# Stepwise mutation of an antibody Fv against a RelE/ParE family toxin

The target was a type II toxin-antitoxin system RelE/ParE family toxin from Balneolaceae.

Target sequence: MKLILFTGAAREDYQEAKKWYSEIDQHLGEHFESSIDHALRRVLENPVQFPIVSGDTRKALVRRFPFSVFYIIDEFNIVITAILHHRRNPKHQNR

Starting Fv, with heavy (HC) and light (LC) chains each numbered sequentially: VH: EVQLEESGPELVRPGTSVKISCKASGYNKTEDVLGWVKQRPGHGFEWIGDIDISDGDKTNNEKFRGKAILTADTSSSTAYMQLSSLTSEDSAVYFCARINEEDGPLDYWGQGTSVTVSS VL: DIVLTQAAFSNPVTLGASASISCRSSKSDLLNGDNSQFYWYLQKPGQSPQLLIYQITQRGSGAPDRFSGSGSGTDFTLRISRVEAEDVGVYYCAQYFGSYHTFGGGTKLEIK

A model of the two together, with the target as the first chain:
């Protein structure tokens, strides 16, 4: 079973987005967290189910939020490289 | 051509429950996230919550927690909303609508189900 | 909580003239750069709502090209060029913050 690891940039992406939603409504922040967890579980269950979007980086949509989880697969790990809003320019993605 | 067909009007007594439905048809995707919206006369729209028909994954607006219970039947492509402990404040038209997951808008709407709570 | 504020009635317009409908949000939807989850819906008398504008400026399927959206920050505007009788109805702005859609109170278009 592969391990899920976050880059420093991906952790910051997550914390910033969760904080932003939580400041609107605490329950909205909790829903964001749950939706991220759901996306990560789907990636772990079948890492190749989501399309490659650049190089070896794959993109999984986060349900109910305009965000995507970006990740790469290596021999022992699934590395989450970014969690980005859909309207963010792709050139600014952490790769 | 996406179509959302809601169940017919309901006249119910205070303190009871009602279950209304929204059947989705006319598209090739298996991923159907349907939202529920309340409209009362003289009031705007209130978001109730949503459900993914494919796996039952759902969220509720906290204001409707305990009031509205969302379920789905994947085989019939039908979403359900059960309203409990009905009061006159629950009298409204309830719409189901498809949430476009890429862009976020409610791009297709059902015809609405009128619920009237009277003693 | 996010509040979207609209006037209940538009300024009355004559057929063929242009109309503007304003909406103000209590919170900018800007997150880590460019974020525009702002929508306009029209509910004609006796009908279900229909999507007119998504992402501030993009016309929904079936929306006539005389409808246009603009805005940034907390202030948003729907413009209707060459108003027609079939445009009568209530126009709602909306914002999407994840699993929540927040709606304005609606603006009724008046034709004199």

All structures and binding effects described here were computed, not measured.

Step 1. LC Asn32Phe, in CDR-L1, left the modelled interface essentially unchanged. The asparagine had packed against target Glu16, whereas the ring lay against target Trp20, Phe67, His85 and Arg88. LC Leu31 lost its contact with Phe67, so the new packing may partly have replaced the old. The starting design remained the template.

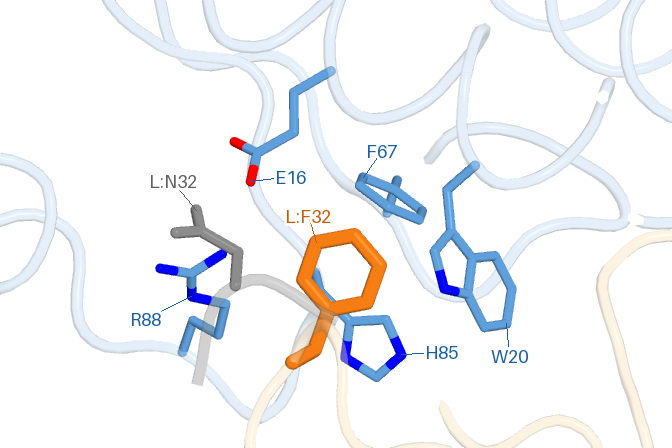
LC Asn32Phe (old side chain gray, new orange) with target Glu16, Trp20, Phe67, His85 and Arg88 (blue). Each close-up shows one of several predicted models, with close polar atoms joined by dashes; the text goes by what most predictions agree on, which may be fewer bonds.

Step 2. HC Val33Leu, in CDR-H1, was predicted to strengthen binding. Valine had only grazed Arg64, a target loop residue, and the longer leucine packed against it, probably because a nonpolar group suits the hydrocarbon stem of arginine. HC Asp57 also gained a salt bridge to target Arg63, and HC Thr59 a hydrogen bond to Arg64. This design became the template.

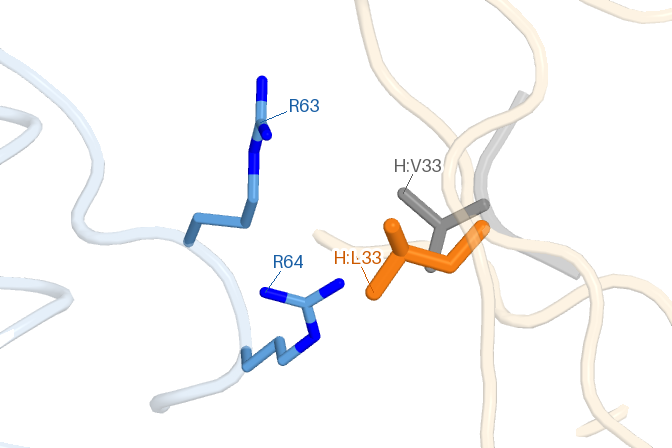
HC Val33Leu with target Arg63 and Arg64.

Step 3. LC Gly98Met, in CDR-L3, gave neither a predicted gain nor a loss. Glycine had lain at the edge of target Arg64 and Phe65, while methionine packed against Leu28 in a target helix. The binder shifted, trading the salt bridges from HC Asp55 and Asp57 to target Arg63 for backbone hydrogen bonds involving HC Lys29 and Glu31. These changes may have cancelled, and the template was kept.

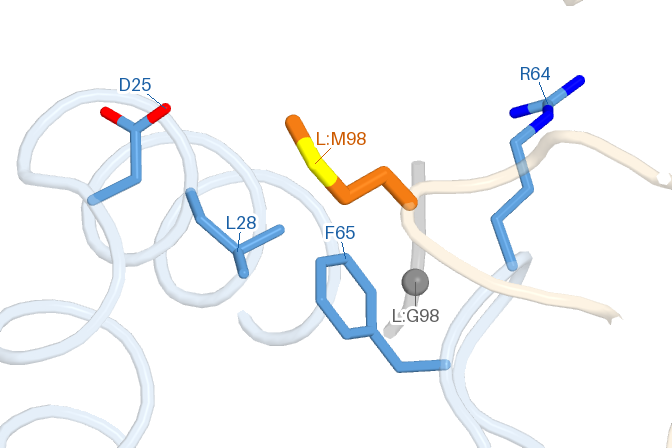
LC Gly98Met with target Asp25, Leu28, Arg64 and Phe65.

Step 4. With HC Glu101Gln and HC Gly104Leu, both in CDR-H3, the modelled interface improved greatly. Glutamine preserved the glutamate's packing on target Arg63 and its hydrogen bond to the Arg64 backbone. Gly104 had made no stable contact, but leucine lay across target Arg64, Phe65 and Pro66. Covering this partly nonpolar stretch is a plausible explanation, although neither mutation was tested alone. Both entered the template.

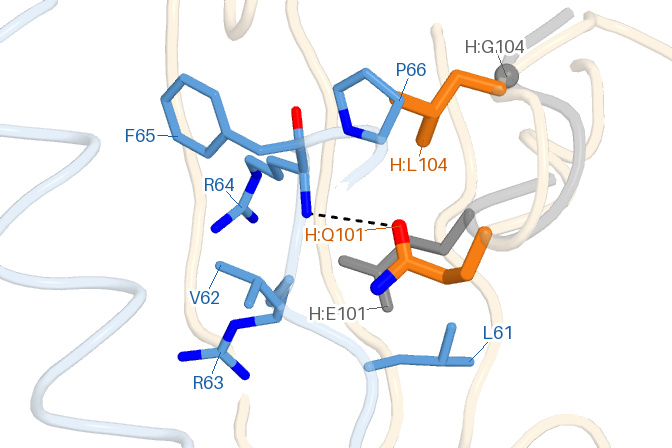
HC Glu101Gln and Gly104Leu with target residues Leu61 through Pro66.

Step 5. Combining HC Lys58Thr, in CDR-H2, with HC Leu104Phe had little predicted effect. Position 58 stayed marginal to target Arg64, and phenylalanine covered the same Arg64, Phe65 and Pro66 as leucine. The site appeared to accept either hydrophobic side chain. Neither mutation was retained.

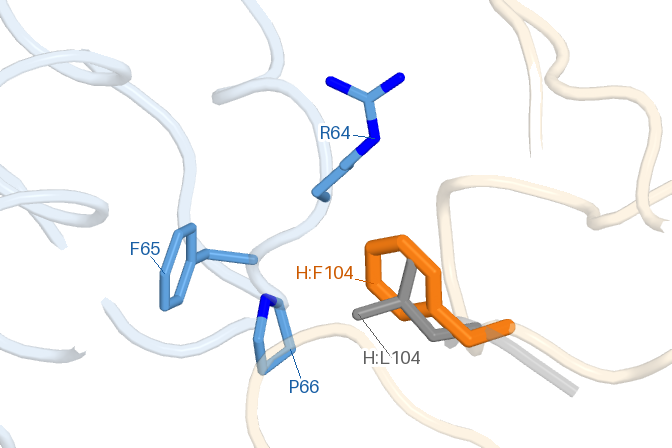
HC Leu104Phe with target Arg64, Phe65 and Pro66.

Step 6. HC Glu102Leu, in CDR-H3, was predicted to destabilize the complex. The glutamate had formed a salt bridge with Lys59 on a target strand. Leucine kept the backbone hydrogen bond to target His86 and added packing there, which apparently did not compensate for the lost charge pair. Glu102 was kept.

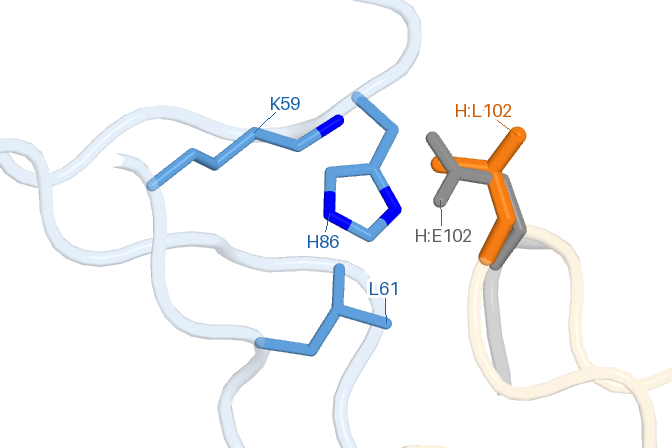
HC Glu102Leu with target Lys59, Leu61 and His86.

Step 7. HC Asp55Leu, in CDR-H2, together with HC Gln101Asn produced a predicted loss. Leu55 gave up the aspartate's salt bridge to target Arg63 and only brushed that residue and His38. Asn101 kept the glutamine's contacts and added a hydrogen bond to the target Val62 backbone. HC Leu33 and Asp57 also lost their contacts with Arg63, suggesting that a looser hold on this arginine contributed. The pair was discarded.

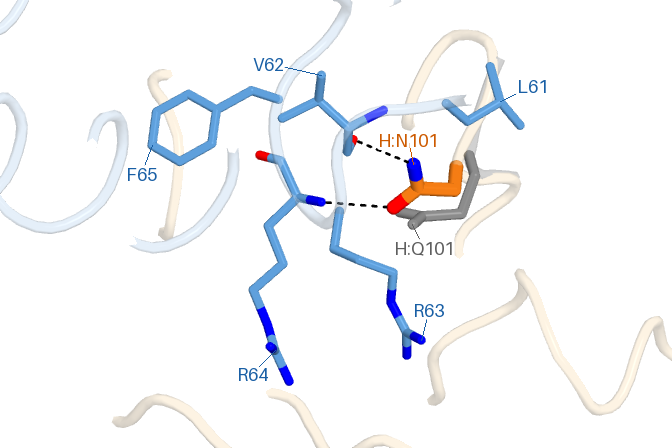
HC Gln101Asn with target residues Leu61 through Phe65.

Step 8. The modelled interface deteriorated with HC Leu33Tyr. Like leucine, tyrosine packed on target Arg63 and Arg64, and it added a hydrogen bond to the Arg64 backbone. However, HC Gln101 lost its own bond to that backbone, and HC Asp57 disengaged from Arg63. Leucine may therefore be large enough to reach the arginines without disturbing its neighbours, and it stayed in the template.

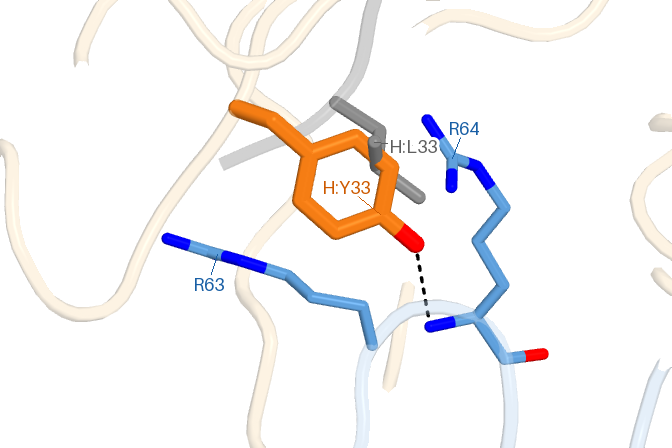
HC Leu33Tyr with target Arg63 and Arg64.

Step 9. HC Asp57Tyr, in CDR-H2, and LC Gln55Tyr, in CDR-L2, were jointly predicted to weaken binding. Tyr57 kept a backbone hydrogen bond to target Arg64 and packed against it, but could not replace the aspartate's salt bridges to Arg63 and Arg64. LC Tyr55 packed on target Arg87, as glutamine had. The bridge from HC Glu102 to target Lys59 also disappeared. Reduced charge pairing may explain the result, but neither mutation could be singled out, and both were dropped.

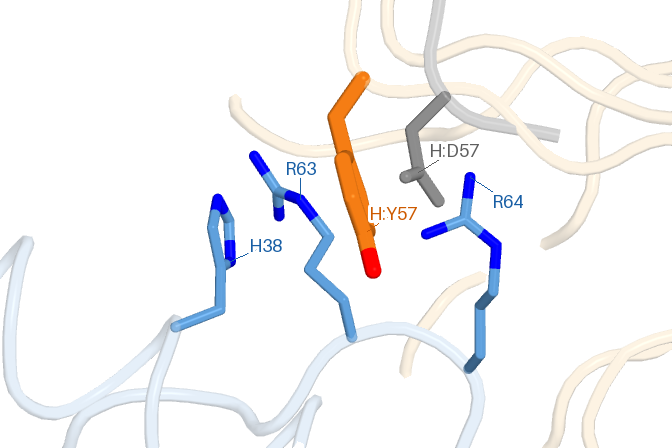
HC Asp57Tyr with target His38, Arg63 and Arg64.

Step 10. Pairing HC Asp55Leu with LC Tyr96Trp, in CDR-L3, was predicted to destabilize the complex. Tryptophan retained the tyrosine's hydrogen bond to the target Arg64 backbone and added packing on that residue. As in step 7, the salt bridge from HC position 55 to target Arg63 was lost, along with the Arg63 contacts of HC Leu33 and Asp57. The repetition implicated Asp55Leu without isolating it. The template was unchanged.

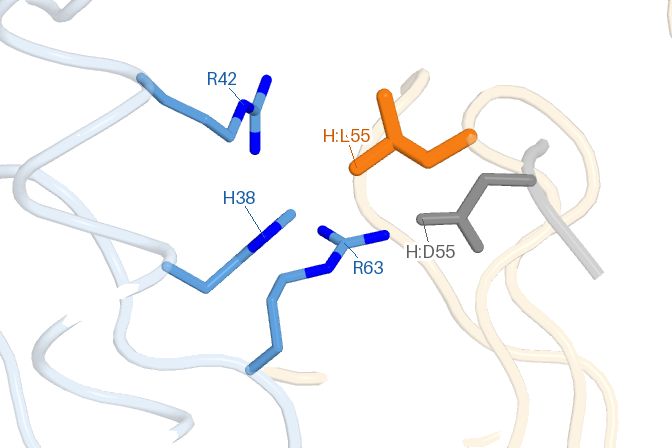
HC Asp55Leu with target His38, Arg42 and Arg63.

Step 11. A predicted loss followed HC Asp103Thr, in CDR-H3. The aspartate had only skirted target His86 and Arg87, and threonine made no stable contact, so direct contacts explained little. Elsewhere, LC Asp34 gained a salt bridge to Arg87, while LC Gln55 lost its packing there and HC Asp57 and Gln101 lost theirs on target Arg63. Asp103 may help position the loop or complement nearby positive charge, and it was retained.

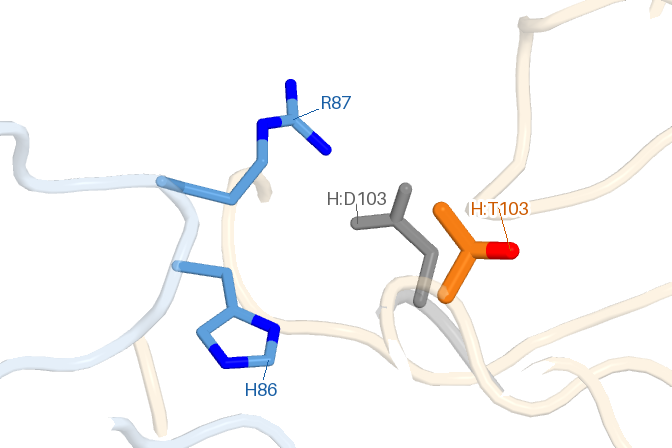
HC Asp103Thr with target His86 and Arg87.

Step 12. LC Asp34Gly, in CDR-L1, made no appreciable difference to the modelled interface. The aspartate had packed on target Arg87, whereas glycine had no lasting contact, suggesting that this packing contributed little. The mutation was not adopted.

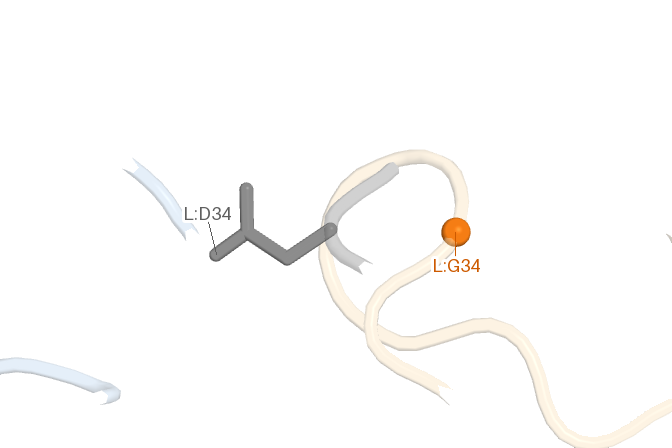
LC Asp34Gly, with the old binder overlaid on the new pose and no target residue near enough to draw.

Step 13. Predicted binding stayed about the same with LC Leu30Phe, in CDR-L1. Leucine had scarcely reached Trp20 in a target helix, and phenylalanine packed against it. Aromatic rings often pair well, but this contact brought no evident benefit, and Leu30 was kept.

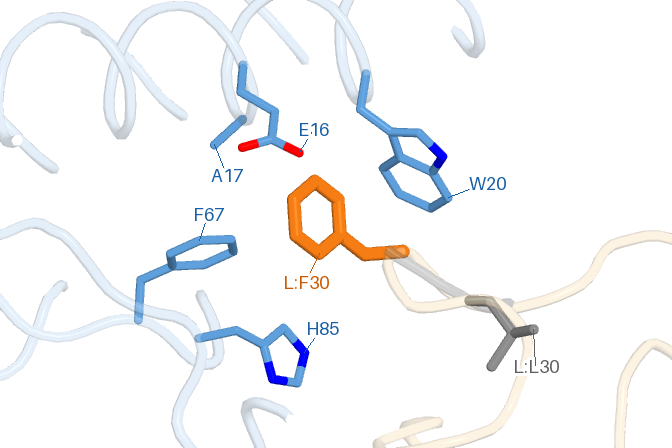
LC Leu30Phe with target Glu16, Ala17, Trp20, Phe67 and His85.

Step 14. HC Asp57Gly combined with LC Leu30Ile was predicted to be roughly neutral. Glycine kept the backbone hydrogen bond to target Arg64 but lost the salt bridges to both arginines, and Ile30 lost the slight contact with target Trp20. A new hydrogen bond from LC Asn35 to target His85 and packing of LC Tyr96 on Arg64 may have compensated. The charge of Asp57 thus seemed dispensable here, so its removal alone may not explain step 9. The template was kept.

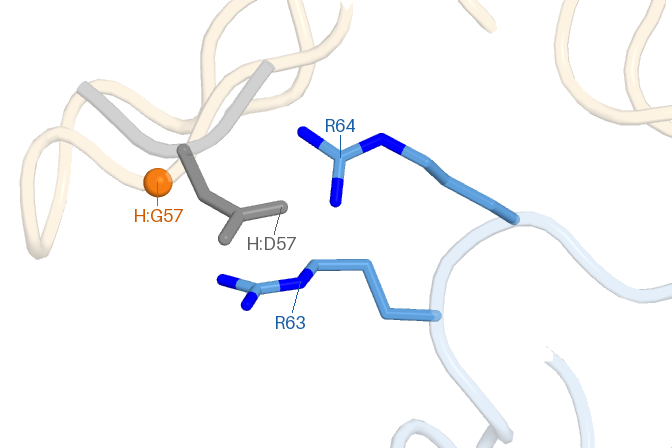
HC Asp57Gly with target Arg63 and Arg64.

Step 15. LC Leu31Asp, in CDR-L1, was predicted to stabilize the complex. Leucine had packed on target Trp20 and Phe67. Aspartate instead hydrogen-bonded to Tyr21 in a target helix, packed on Tyr21 and Pro66, and formed a backbone hydrogen bond with target His85. LC Asn32 lay against Trp20 and Phe67 in this design, so the loop appeared to gain polar bonds while still covering the aromatic patch. The mutation was carried forward.

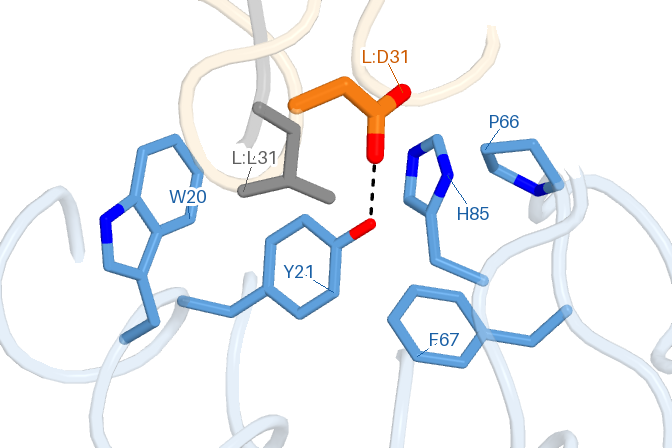
LC Leu31Asp, with the old binder overlaid on the new pose, beside target Trp20, Tyr21, Pro66, Phe67 and His85.

The step 15 design was the best overall, carrying HC Val33Leu, Glu101Gln and Gly104Leu and LC Leu31Asp. Its interface was modelled with confidence and represented a large predicted gain over the start.

Final sequence: VH: EVQLEESGPELVRPGTSVKISCKASGYNKTEDLLGWVKQRPGHGFEWIGDIDISDGDKTNNEKFRGKAILTADTSSSTAYMQLSSLTSEDSAVYFCARINQEDLPLDYWGQGTSVTVSS VL: DIVLTQAAFSNPVTLGASASISCRSSKSDLDNGDNSQFYWYLQKPGQSPQLLIYQITQRGSGAPDRFSGSGSGTDFTLRISRVEAEDVGVYYCAQYFGSYHTFGGGTKLEIK

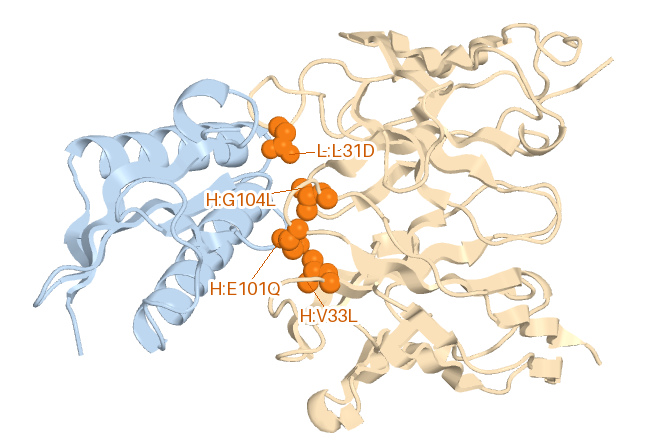
The final complex, with the target pale blue, the binder pale orange and the side chains that differ from the start as orange spheres.

The predictions favored a binder centred on the target loop from Arg63 to Pro66. Acidic residues at HC 50, 52, 55 and 57 met the arginines' charges, while leucine at HC 33 and a sizeable hydrophobic residue at HC 104 packed against the loop, supported by HC Gln101 and LC Tyr96. On the flanks, the models favored glutamate at HC 102 for target Lys59, aspartate at HC 103, and aspartate at LC 31 for target Tyr21, with LC Phe97 covering target Ile24 and Leu28. Larger side chains at LC 30, 32 and 98 offered no predicted benefit. The predictions argued against tyrosine at HC 33, leucine at HC 102 and threonine at HC 103 and, less certainly because they were tested only in pairs, against leucine at HC 55 and tyrosine at HC 57.